The target was a PepSY domain-containing protein from Alphaproteobacteria, possibly just one domain of it. Its binding site was an acidic patch, made up of a glutamate-rich helical stretch and a neighbouring loop with its flanking strands.

Target sequence: MTEATEQTRRFSVQARHVDAHHARVLEETSFEAAAVAYAEEFGLPFADEHEMSVVVRDLDNGHQHSFRIDLDTGDTTATG

The binder was a 125-residue nanobody, numbered here sequentially rather than by an antibody scheme.

Starting sequence: QVQLQESGGGLVQPGGSLRLSCAASGFTFSIRGMGWFRQAPGKEREFVAASNLRIGRTNYADSVKGRFTISTDNAKNTVYLQMNSLNSGDTAVYYCAARVRPAKGLRSPSAYDYWGQGTQVTVSS

Predicted starting complex, target first:
């Protein structure tokens, strides 16, 4: 825990409809930021899909949230 | 810590084409995405196109889709905007923008951390 700058936390992120073993660990400031970062890094560059669903888990406390992400705009909606 | 410099603007007739370039320098390895915005006199800066530099996904404003193409040359840290079939509504100062953080609302100027000084595009009959 620090007070010096904007604090990041470690999150495990995975797409809902792909193999759970492909989860990625990201360091971001919030659940939503981790979800957006995952979609940006691991989205489908050639697919016709316009959205992705992801599950984000905070690795320190185990809290988990789900998001739906517009792959074109980055807009996100919490879904769980 | 990122500097952006646009080039390629100018005067063009309706139906013509221009290619804008934006060269990035500084901490370019931190750039996650780049885009183009434009601003006509008396109007707010509006989204034109953006590219996710990690996976290459692109996104266009409806008003330019099919006419404009964003592309990148990662070896030169440069993004391009090919503008075809230009009309008077495309007259504006075009700004290159870069972001170094994940962001939602990638069509909003607030998603971008660094901006160039702009290049004028004028479409006149």
């Amino acid at each position: 825990m620090t007070e010096a700058t904007e604090q990041t936390r470690r999150f495990s992120v995975q797409a809902r409809h792909v193999d759970a073993h492909h989860a990625r660990v990201l360091e971001e400031t919030s659940f939503e930021a981790a979800a957006v970062a995952y979609a940006e890094e691991f989205g489908l560059p050639f697919a016709d899909e316009h959205e992705m669903s992801v599950v984000v888990r905070d690795l320190d406390n185990g809290h988990q949230h789900s998001f739906r992400i517009d792959l074109d705009t980055g807009d996100t909606t919490a879904t769980g | 810590q990122v500097q952006l410099q646009e080039s390629g603007g100018g005067l063009v007739q309706p139906g013509g084409s221009l290619r804008l370039s934006c060269a990035a320098s500084g901490f370019t390895f931190s750039i996650r995405g780049m885009g183009w915005f434009r601003q006509a006199p008396g109007k707010e800066r509006e989204f034109v196109a953006a590219s996710n530099l990690r996976i290459g996904r692109t996104n266009y404003a409806d008003s330019v889709k099919g006419r404009f193409t964003i592309s990148t040359d990662n070896a030169k840290n440069t993004v391009y905007l090919q503008m075809n079939s230009l009309n008077s509504g495309d007259t504006a100062v075009y700004y290159c923008a870069a972001r170094v953080r994940p962001a939602k609302g990638l069509r909003s100027p607030s998603a971008y951390d660094y901006w160039g000084q702009g290049t004028q595009v004028t479409v006149s009959s």

All structures and substitution effects here were inferred from computer predictions, not measured. Each variant was built on, and compared with, the best binder so far, called the working design.

The first variant was p.Arg101Glu in CDR3, where the arginine formed a salt bridge with target Glu6. Taken on its own, it appeared to disfavor predicted binding. No reliable binding arrangement emerged, plausibly because the charge reversal put one carboxylate against another.

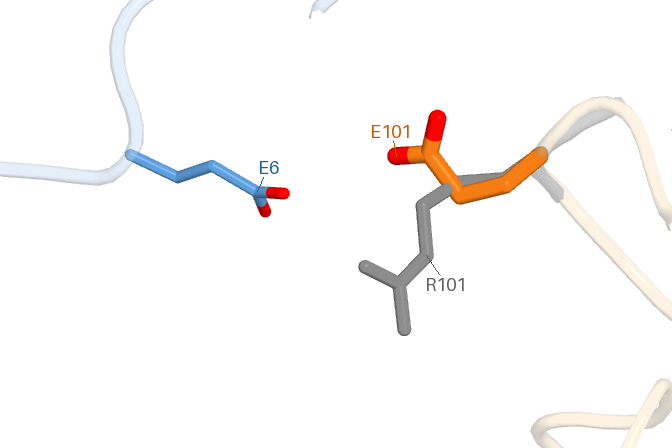
The p.Arg101Glu substitution laid onto the working design's pose near Glu6, with the old side chain gray, the new one orange and target residues blue. These views use one predicted model apiece and draw its polar contacts as dashes; the description keeps to bonds found in a majority of the models.

Next came p.Asn52Thr in CDR2. The asparagine lay against target Glu40 and hydrogen-bonded to its backbone. According to the structural model, the substitution decreased binding, and the binder's placement became uncertain. The shorter, branched threonine may have been unable to reach the same partner.

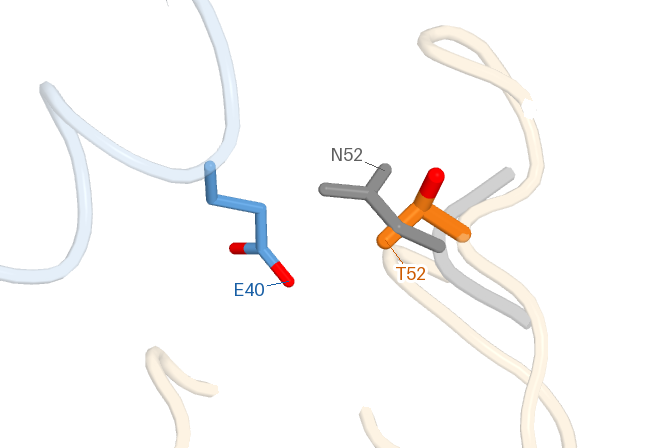
The p.Asn52Thr substitution laid onto the working design's pose beside target Glu40.

Also in CDR2, p.Arg57Tyr replaced an arginine that hydrogen-bonded to the target backbone at Leu44 and Glu49, leaned on Leu71 and paired with Asp72. When it was introduced into the working design, predicted binding declined. The model settled on no trustworthy complex; a rigid, neutral ring probably could not reproduce that polar network.

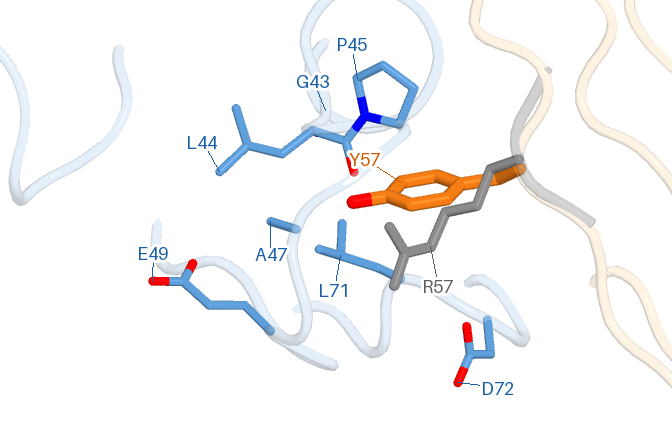
The p.Arg57Tyr substitution overlaid on the working design's pose near target Leu44, Glu49, Leu71 and Asp72.

A CDR2 variant then combined p.Arg54Tyr, p.Thr58Gly and p.Asn59His. Arg54 formed a salt bridge with target Glu41, Thr58 grazed target Asp72, and Asn59 lay against Asp72 and hydrogen-bonded to its backbone. Adding all three was expected to weaken binding. With no dependable structure, the loss could not be assigned to any one of them.

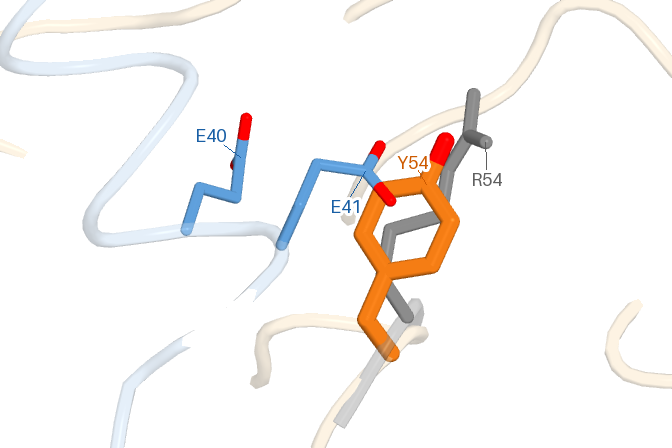
The p.Arg54Tyr substitution overlaid on the working design's pose beside target Glu40 and Glu41.

The single substitution p.Arg54Met removed that same arginine, which both rested on and paired with target Glu41. With it, the binder's predicted hold tightened greatly, and this became the working design. Met54 settled against target Glu40. In the binder, Asn52 switched from Glu40's backbone to its side chain, Ile55 traded target Glu41 for Leu71, and Arg57 reached the backbone of target Phe46, while Arg32 lost its salt bridge to target Glu28. A flexible, nonpolar side chain may have let CDR2 seat better, outweighing the lost charge pairs.

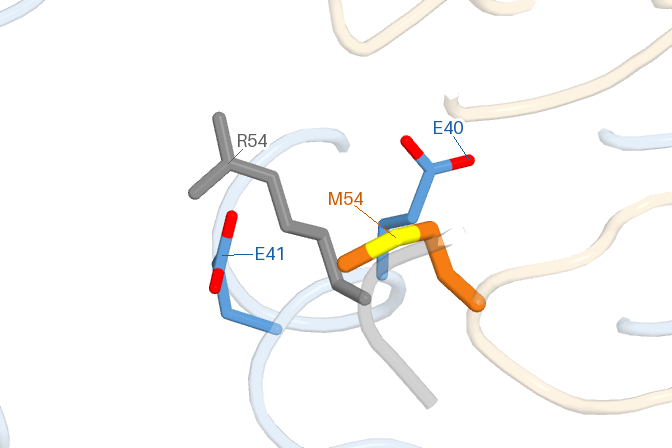
The p.Arg54Met substitution beside target Glu40 and Glu41.

The next variant joined p.Asn59Val in CDR2 with p.Lys104Arg and p.Leu106Phe in CDR3. Asn59 now touched target Asp72 and Thr73, Lys104 paired with target Glu32, and Leu106 lay on target Thr73 and Gly74, with a main-chain hydrogen bond to Thr73. For this combination, computed binding was much lower. No credible complex was found, so the responsible substitution remained unknown.

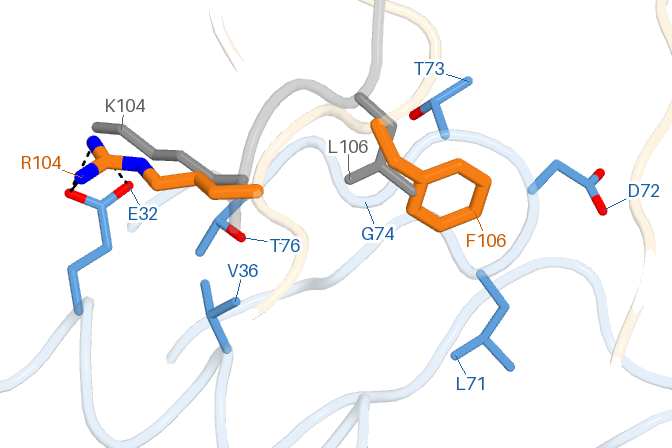
The p.Lys104Arg and p.Leu106Phe substitutions near target Glu32, Val36, Thr73 and Gly74.

In CDR2, p.Thr58Val swapped a hydroxyl for a methyl group on a residue that only brushed target Asp72. By itself, it appeared to disfavor predicted binding strongly. Valine made the same marginal contact, so the interface did not explain the result. The hydroxyl may have helped shape the binder's own loop.

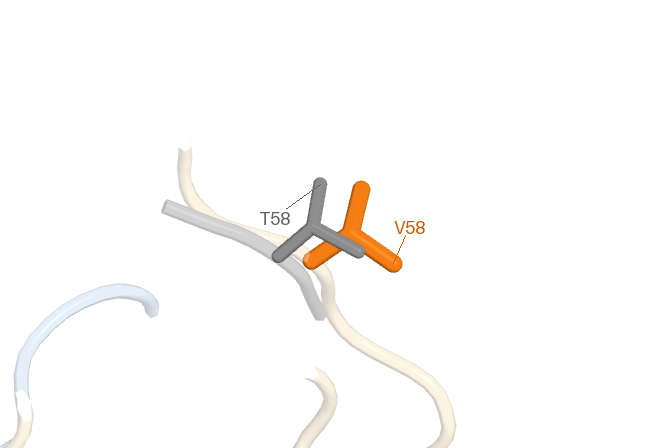
The p.Thr58Val substitution, with no target residue close enough to be drawn.

Then p.Arg32Lys in CDR1 was tried with p.Ile55Leu and p.Arg57Gln in CDR2. Arg32 paired with target Glu40 and Glu41, and Ile55 rested on target Glu40, Gly43 and Leu71. Arg57 bonded to the target backbone at Phe46, Ala47 and Glu49, touched Leu71 and paired with Asp72. The model indicated a large decrease in binding and could not place the binder with confidence. The substitutions were fairly conservative, but together they may have disturbed too much closely fitted geometry.

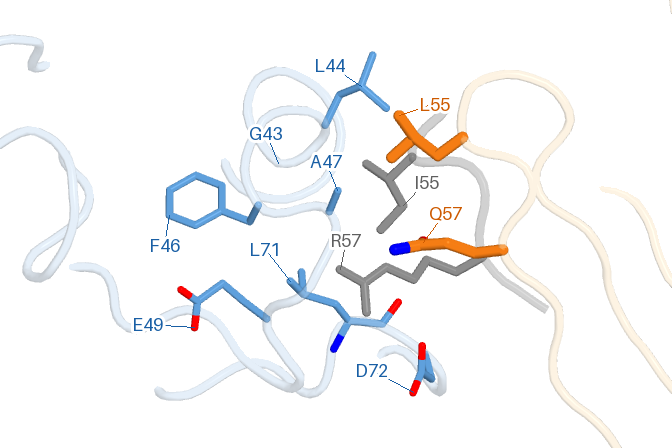
The p.Arg57Gln and p.Ile55Leu substitutions overlaid on the working design's pose near target Gly43, Phe46, Ala47, Leu71 and Asp72.

In CDR3, p.Arg99Lys kept the positive charge of a residue that formed a salt bridge with target Glu40. Once it was introduced, predicted binding declined sharply and the docking became uncertain. Charge alone seemed insufficient, perhaps because lysine lacks arginine's reach and its flat, multiply hydrogen-bonding guanidinium group.

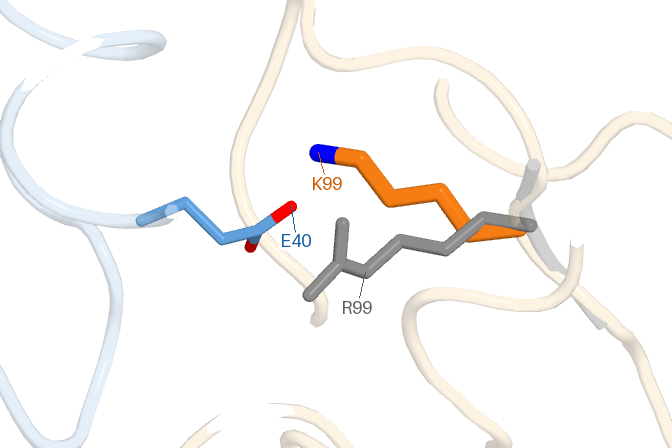
The p.Arg99Lys substitution overlaid on the working design's pose beside target Glu40.

Further along CDR3, p.Leu106Trp enlarged the residue lying on target Thr73 and Gly74. Adding it was expected to make binding much tighter, and it was carried forward. Trp106 kept those contacts and the main-chain bond to Thr73, and extended to target Glu40 and Asp72. Binder Pro102, Lys104 and Arg107 picked up target Ala33, Thr76 and Thr73 respectively, although Lys104 lost its salt bridge to Glu32. The broad indole probably filled the space between the target's helix and loop.

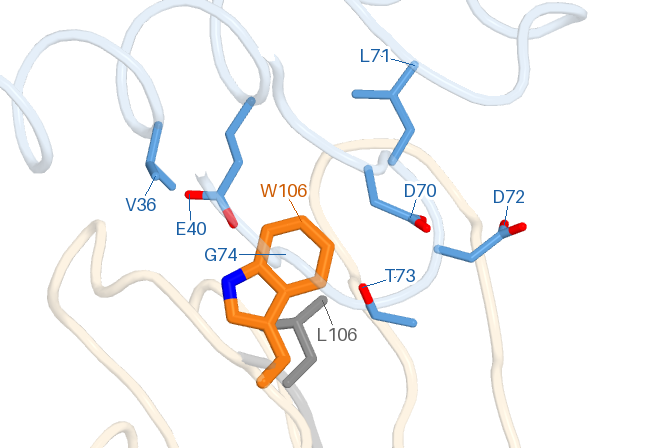
The p.Leu106Trp substitution among target Val36, Glu40, Asp72, Thr73 and Gly74.

Another variant combined p.Asn52Ile, p.Gly105Ala and p.Arg107Ser. Asn52 hydrogen-bonded to target Glu40, while in CDR3 Gly105 made a main-chain bond with target Gly74 and Arg107 lay on target Thr73. With these substitutions, the modelled hold loosened greatly, leaving no reliable structure. Isoleucine's side chain cannot hydrogen-bond to Glu40, a plausible cost, but its effect was not isolated.

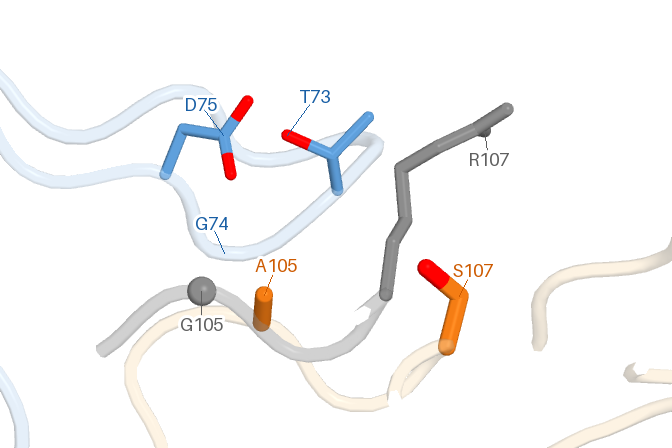
The p.Gly105Ala and p.Arg107Ser substitutions beside target Thr73, Gly74 and Asp75.

Next, p.Ile55Glu, p.Pro102Ala and p.Arg107Trp went in together. Ile55 touched target Glu40 and Leu71, Pro102 in CDR3 sat on the target helix at Ala33, Val36 and Ala37, and Arg107 touched target Thr73. For this set, predicted binding was far lower, with no convincing placement. A new carboxylate near Glu40 and a smaller side chain on the helix were both possible causes.

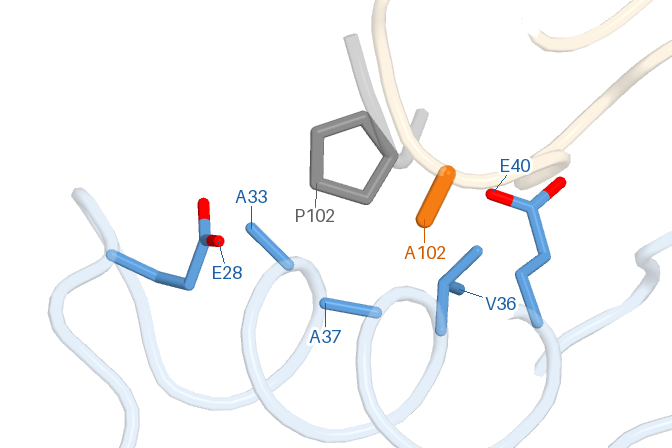
The p.Pro102Ala substitution overlaid on the working design's pose near target Ala33, Val36 and Ala37.

The substitution p.Trp106Ser put a small polar residue where the indole spanned target Glu40, Asp72, Thr73 and Gly74. Taken alone, it appeared to disfavor predicted binding heavily. Ser106 kept the main-chain bond to Thr73 and added a side-chain bond to that residue's backbone, but the packing vanished. Binder Lys104 regained its salt bridge to target Glu32 without making up the loss, suggesting that the buried surface at position 106 mattered more.

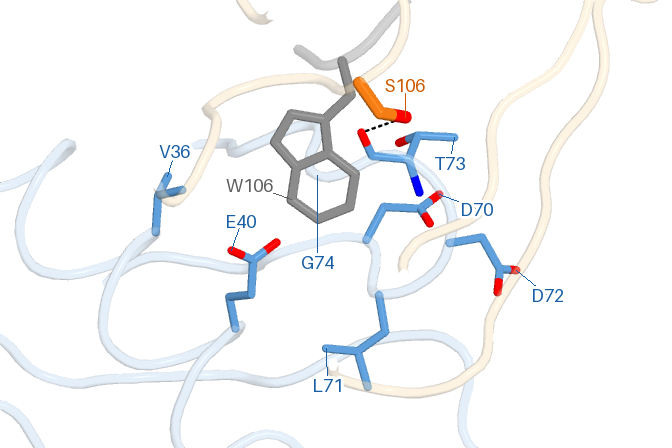
The p.Trp106Ser substitution among target Glu40, Asp72, Thr73 and Gly74.

Next door, p.Gly105His added a side chain to the residue whose backbone bonded to target Gly74. According to the model, binding was essentially unaffected, and the working design kept glycine. His105 preserved the main-chain bond, and also touched and hydrogen-bonded to target Asp75. There seemed to be room for the ring, but its contacts brought no clear benefit.

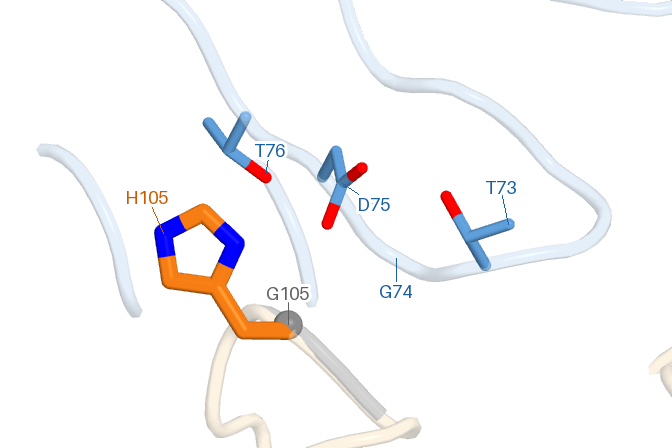
The p.Gly105His substitution beside target Gly74 and Asp75.

Then came p.Arg57Asn, p.Asn59Val and p.Ser108His. Arg57 bonded to the target backbone at Ala47 and Glu49, leaned on Leu71 and paired with Asp72. Asn59 touched target Asp72, and Ser108 in CDR3 had no consistent partner. When these entered the working design, predicted binding improved, and all three were kept.

Asn57 nestled against target Ala47 and Leu71, hydrogen-bonding to their backbones and to Asp72. Val59 covered target Asp72 and Thr73, His108 made no lasting contact, and binder Arg107 gained a salt bridge to target Asp75. The compact amide may have suited this backbone-lined spot, though no substitution could be credited alone. The result also showed that valine at 59 was tolerable here, despite its part in an earlier, weaker-modelled combination.

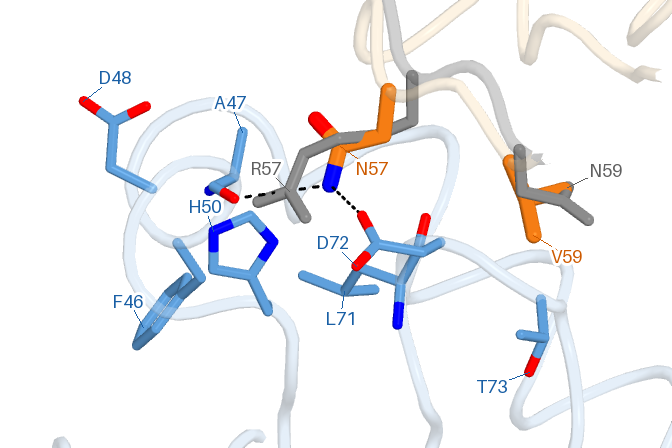
The p.Arg57Asn and p.Asn59Val substitutions near target Ala47, Leu71, Asp72 and Thr73.

In CDR2, p.Ile55Trp enlarged the residue lying on target Glu40, Gly43 and Leu71. Adding it was expected to make binding much weaker. Trp55 still touched Gly43 and Leu71 and bonded to Glu40's backbone, but binder Asn52 lost its hydrogen bond to Glu40 and binder Asn57 lost its bond to Ala47. The ring probably pushed its neighbours out of position.

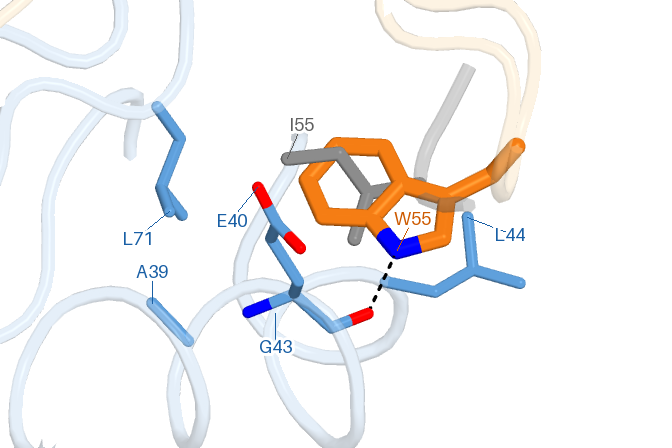
The p.Ile55Trp substitution near target Glu40, Gly43 and Leu71.

The substitution p.Asn57Phe replaced the amide that hydrogen-bonded to target Ala47, Leu71 and Asp72. With it, the predicted hold loosened markedly. Phe57 lay against those same residues but bonded to none of them. Like the earlier tyrosine, this suggested that an aromatic ring was a poor replacement for well-placed hydrogen-bond donors.

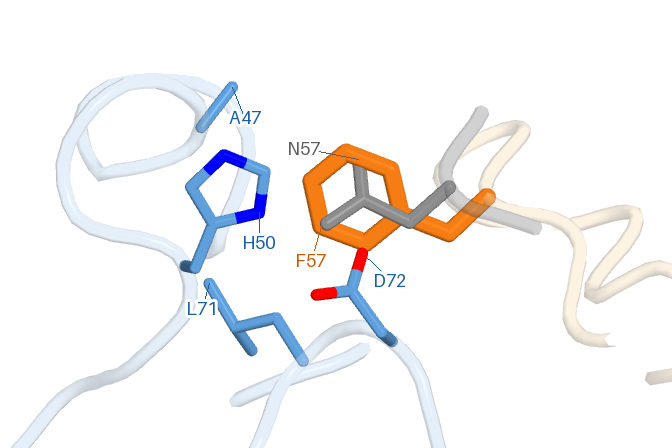
The p.Asn57Phe substitution near target Ala47, Leu71 and Asp72.

In CDR3, p.Pro102Gly removed the ring resting on target Ala33, Val36 and Ala37. For this variant, computed binding was much lower. Gly102 only skimmed the helix, and binder Lys104 lost contact with target Thr76. Proline likely supplied both a nonpolar surface and a stiff loop, neither of which glycine could offer.

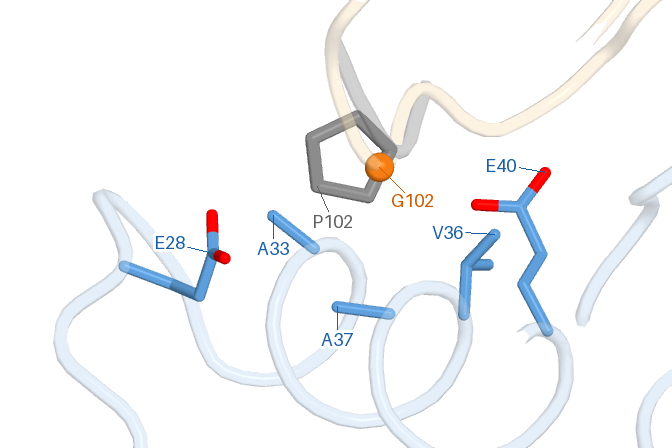
The p.Pro102Gly substitution near target Ala33, Val36, Ala37 and Glu40.

The best design overall carried p.Arg54Met, p.Arg57Asn, p.Asn59Val, p.Leu106Trp and p.Ser108His. It was predicted to bind far better than the starting nanobody, with a confidently modelled interface.

Final sequence: QVQLQESGGGLVQPGGSLRLSCAASGFTFSIRGMGWFRQAPGKEREFVAASNLMIGNTVYADSVKGRFTISTDNAKNTVYLQMNSLNSGDTAVYYCAARVRPAKGWRHPSAYDYWGQGTQVTVSS

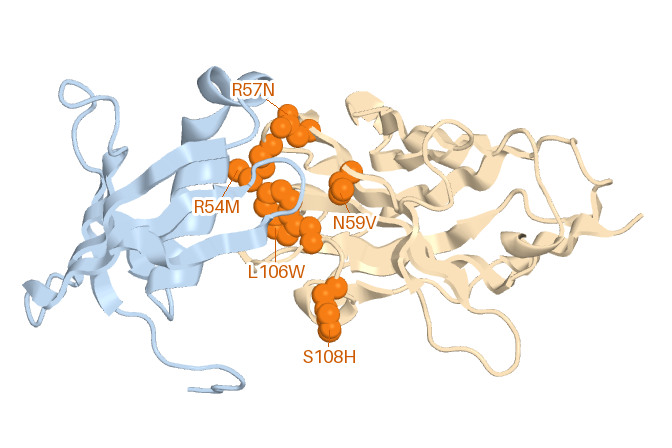
The whole final complex, with the target pale blue, the binder pale orange and the side chains that differ from the start shown as orange spheres.

Overall, the predictions favored a binder that surrounded target Glu40, with salt bridges from Arg32 and Arg99, a hydrogen bond from Asn52, and packing from Met54, Ile55 and Trp106. Despite the target's acidity, the largest modelled gains came from nonpolar side chains: flexible methionine at 54, and tryptophan at 106 spanning helix and loop. The target's Ala33, Val36 and Ala37 patch suited proline at 102, while its loop around Thr73 and Gly74 took main-chain bonds from binder positions 105 and 106. Position 57 favored hydrogen-bond donors facing the target's backbone and Asp72, with asparagine there and valine at 59 in the best design.

The predictions argued against aromatic rings at 57, tryptophan at 55, a small residue at 106, glycine at 102 and glutamate at 101. They also disfavored seemingly mild swaps to threonine at 52, valine at 58 and lysine at 99, so similar chemistry was not enough to preserve the modelled fit.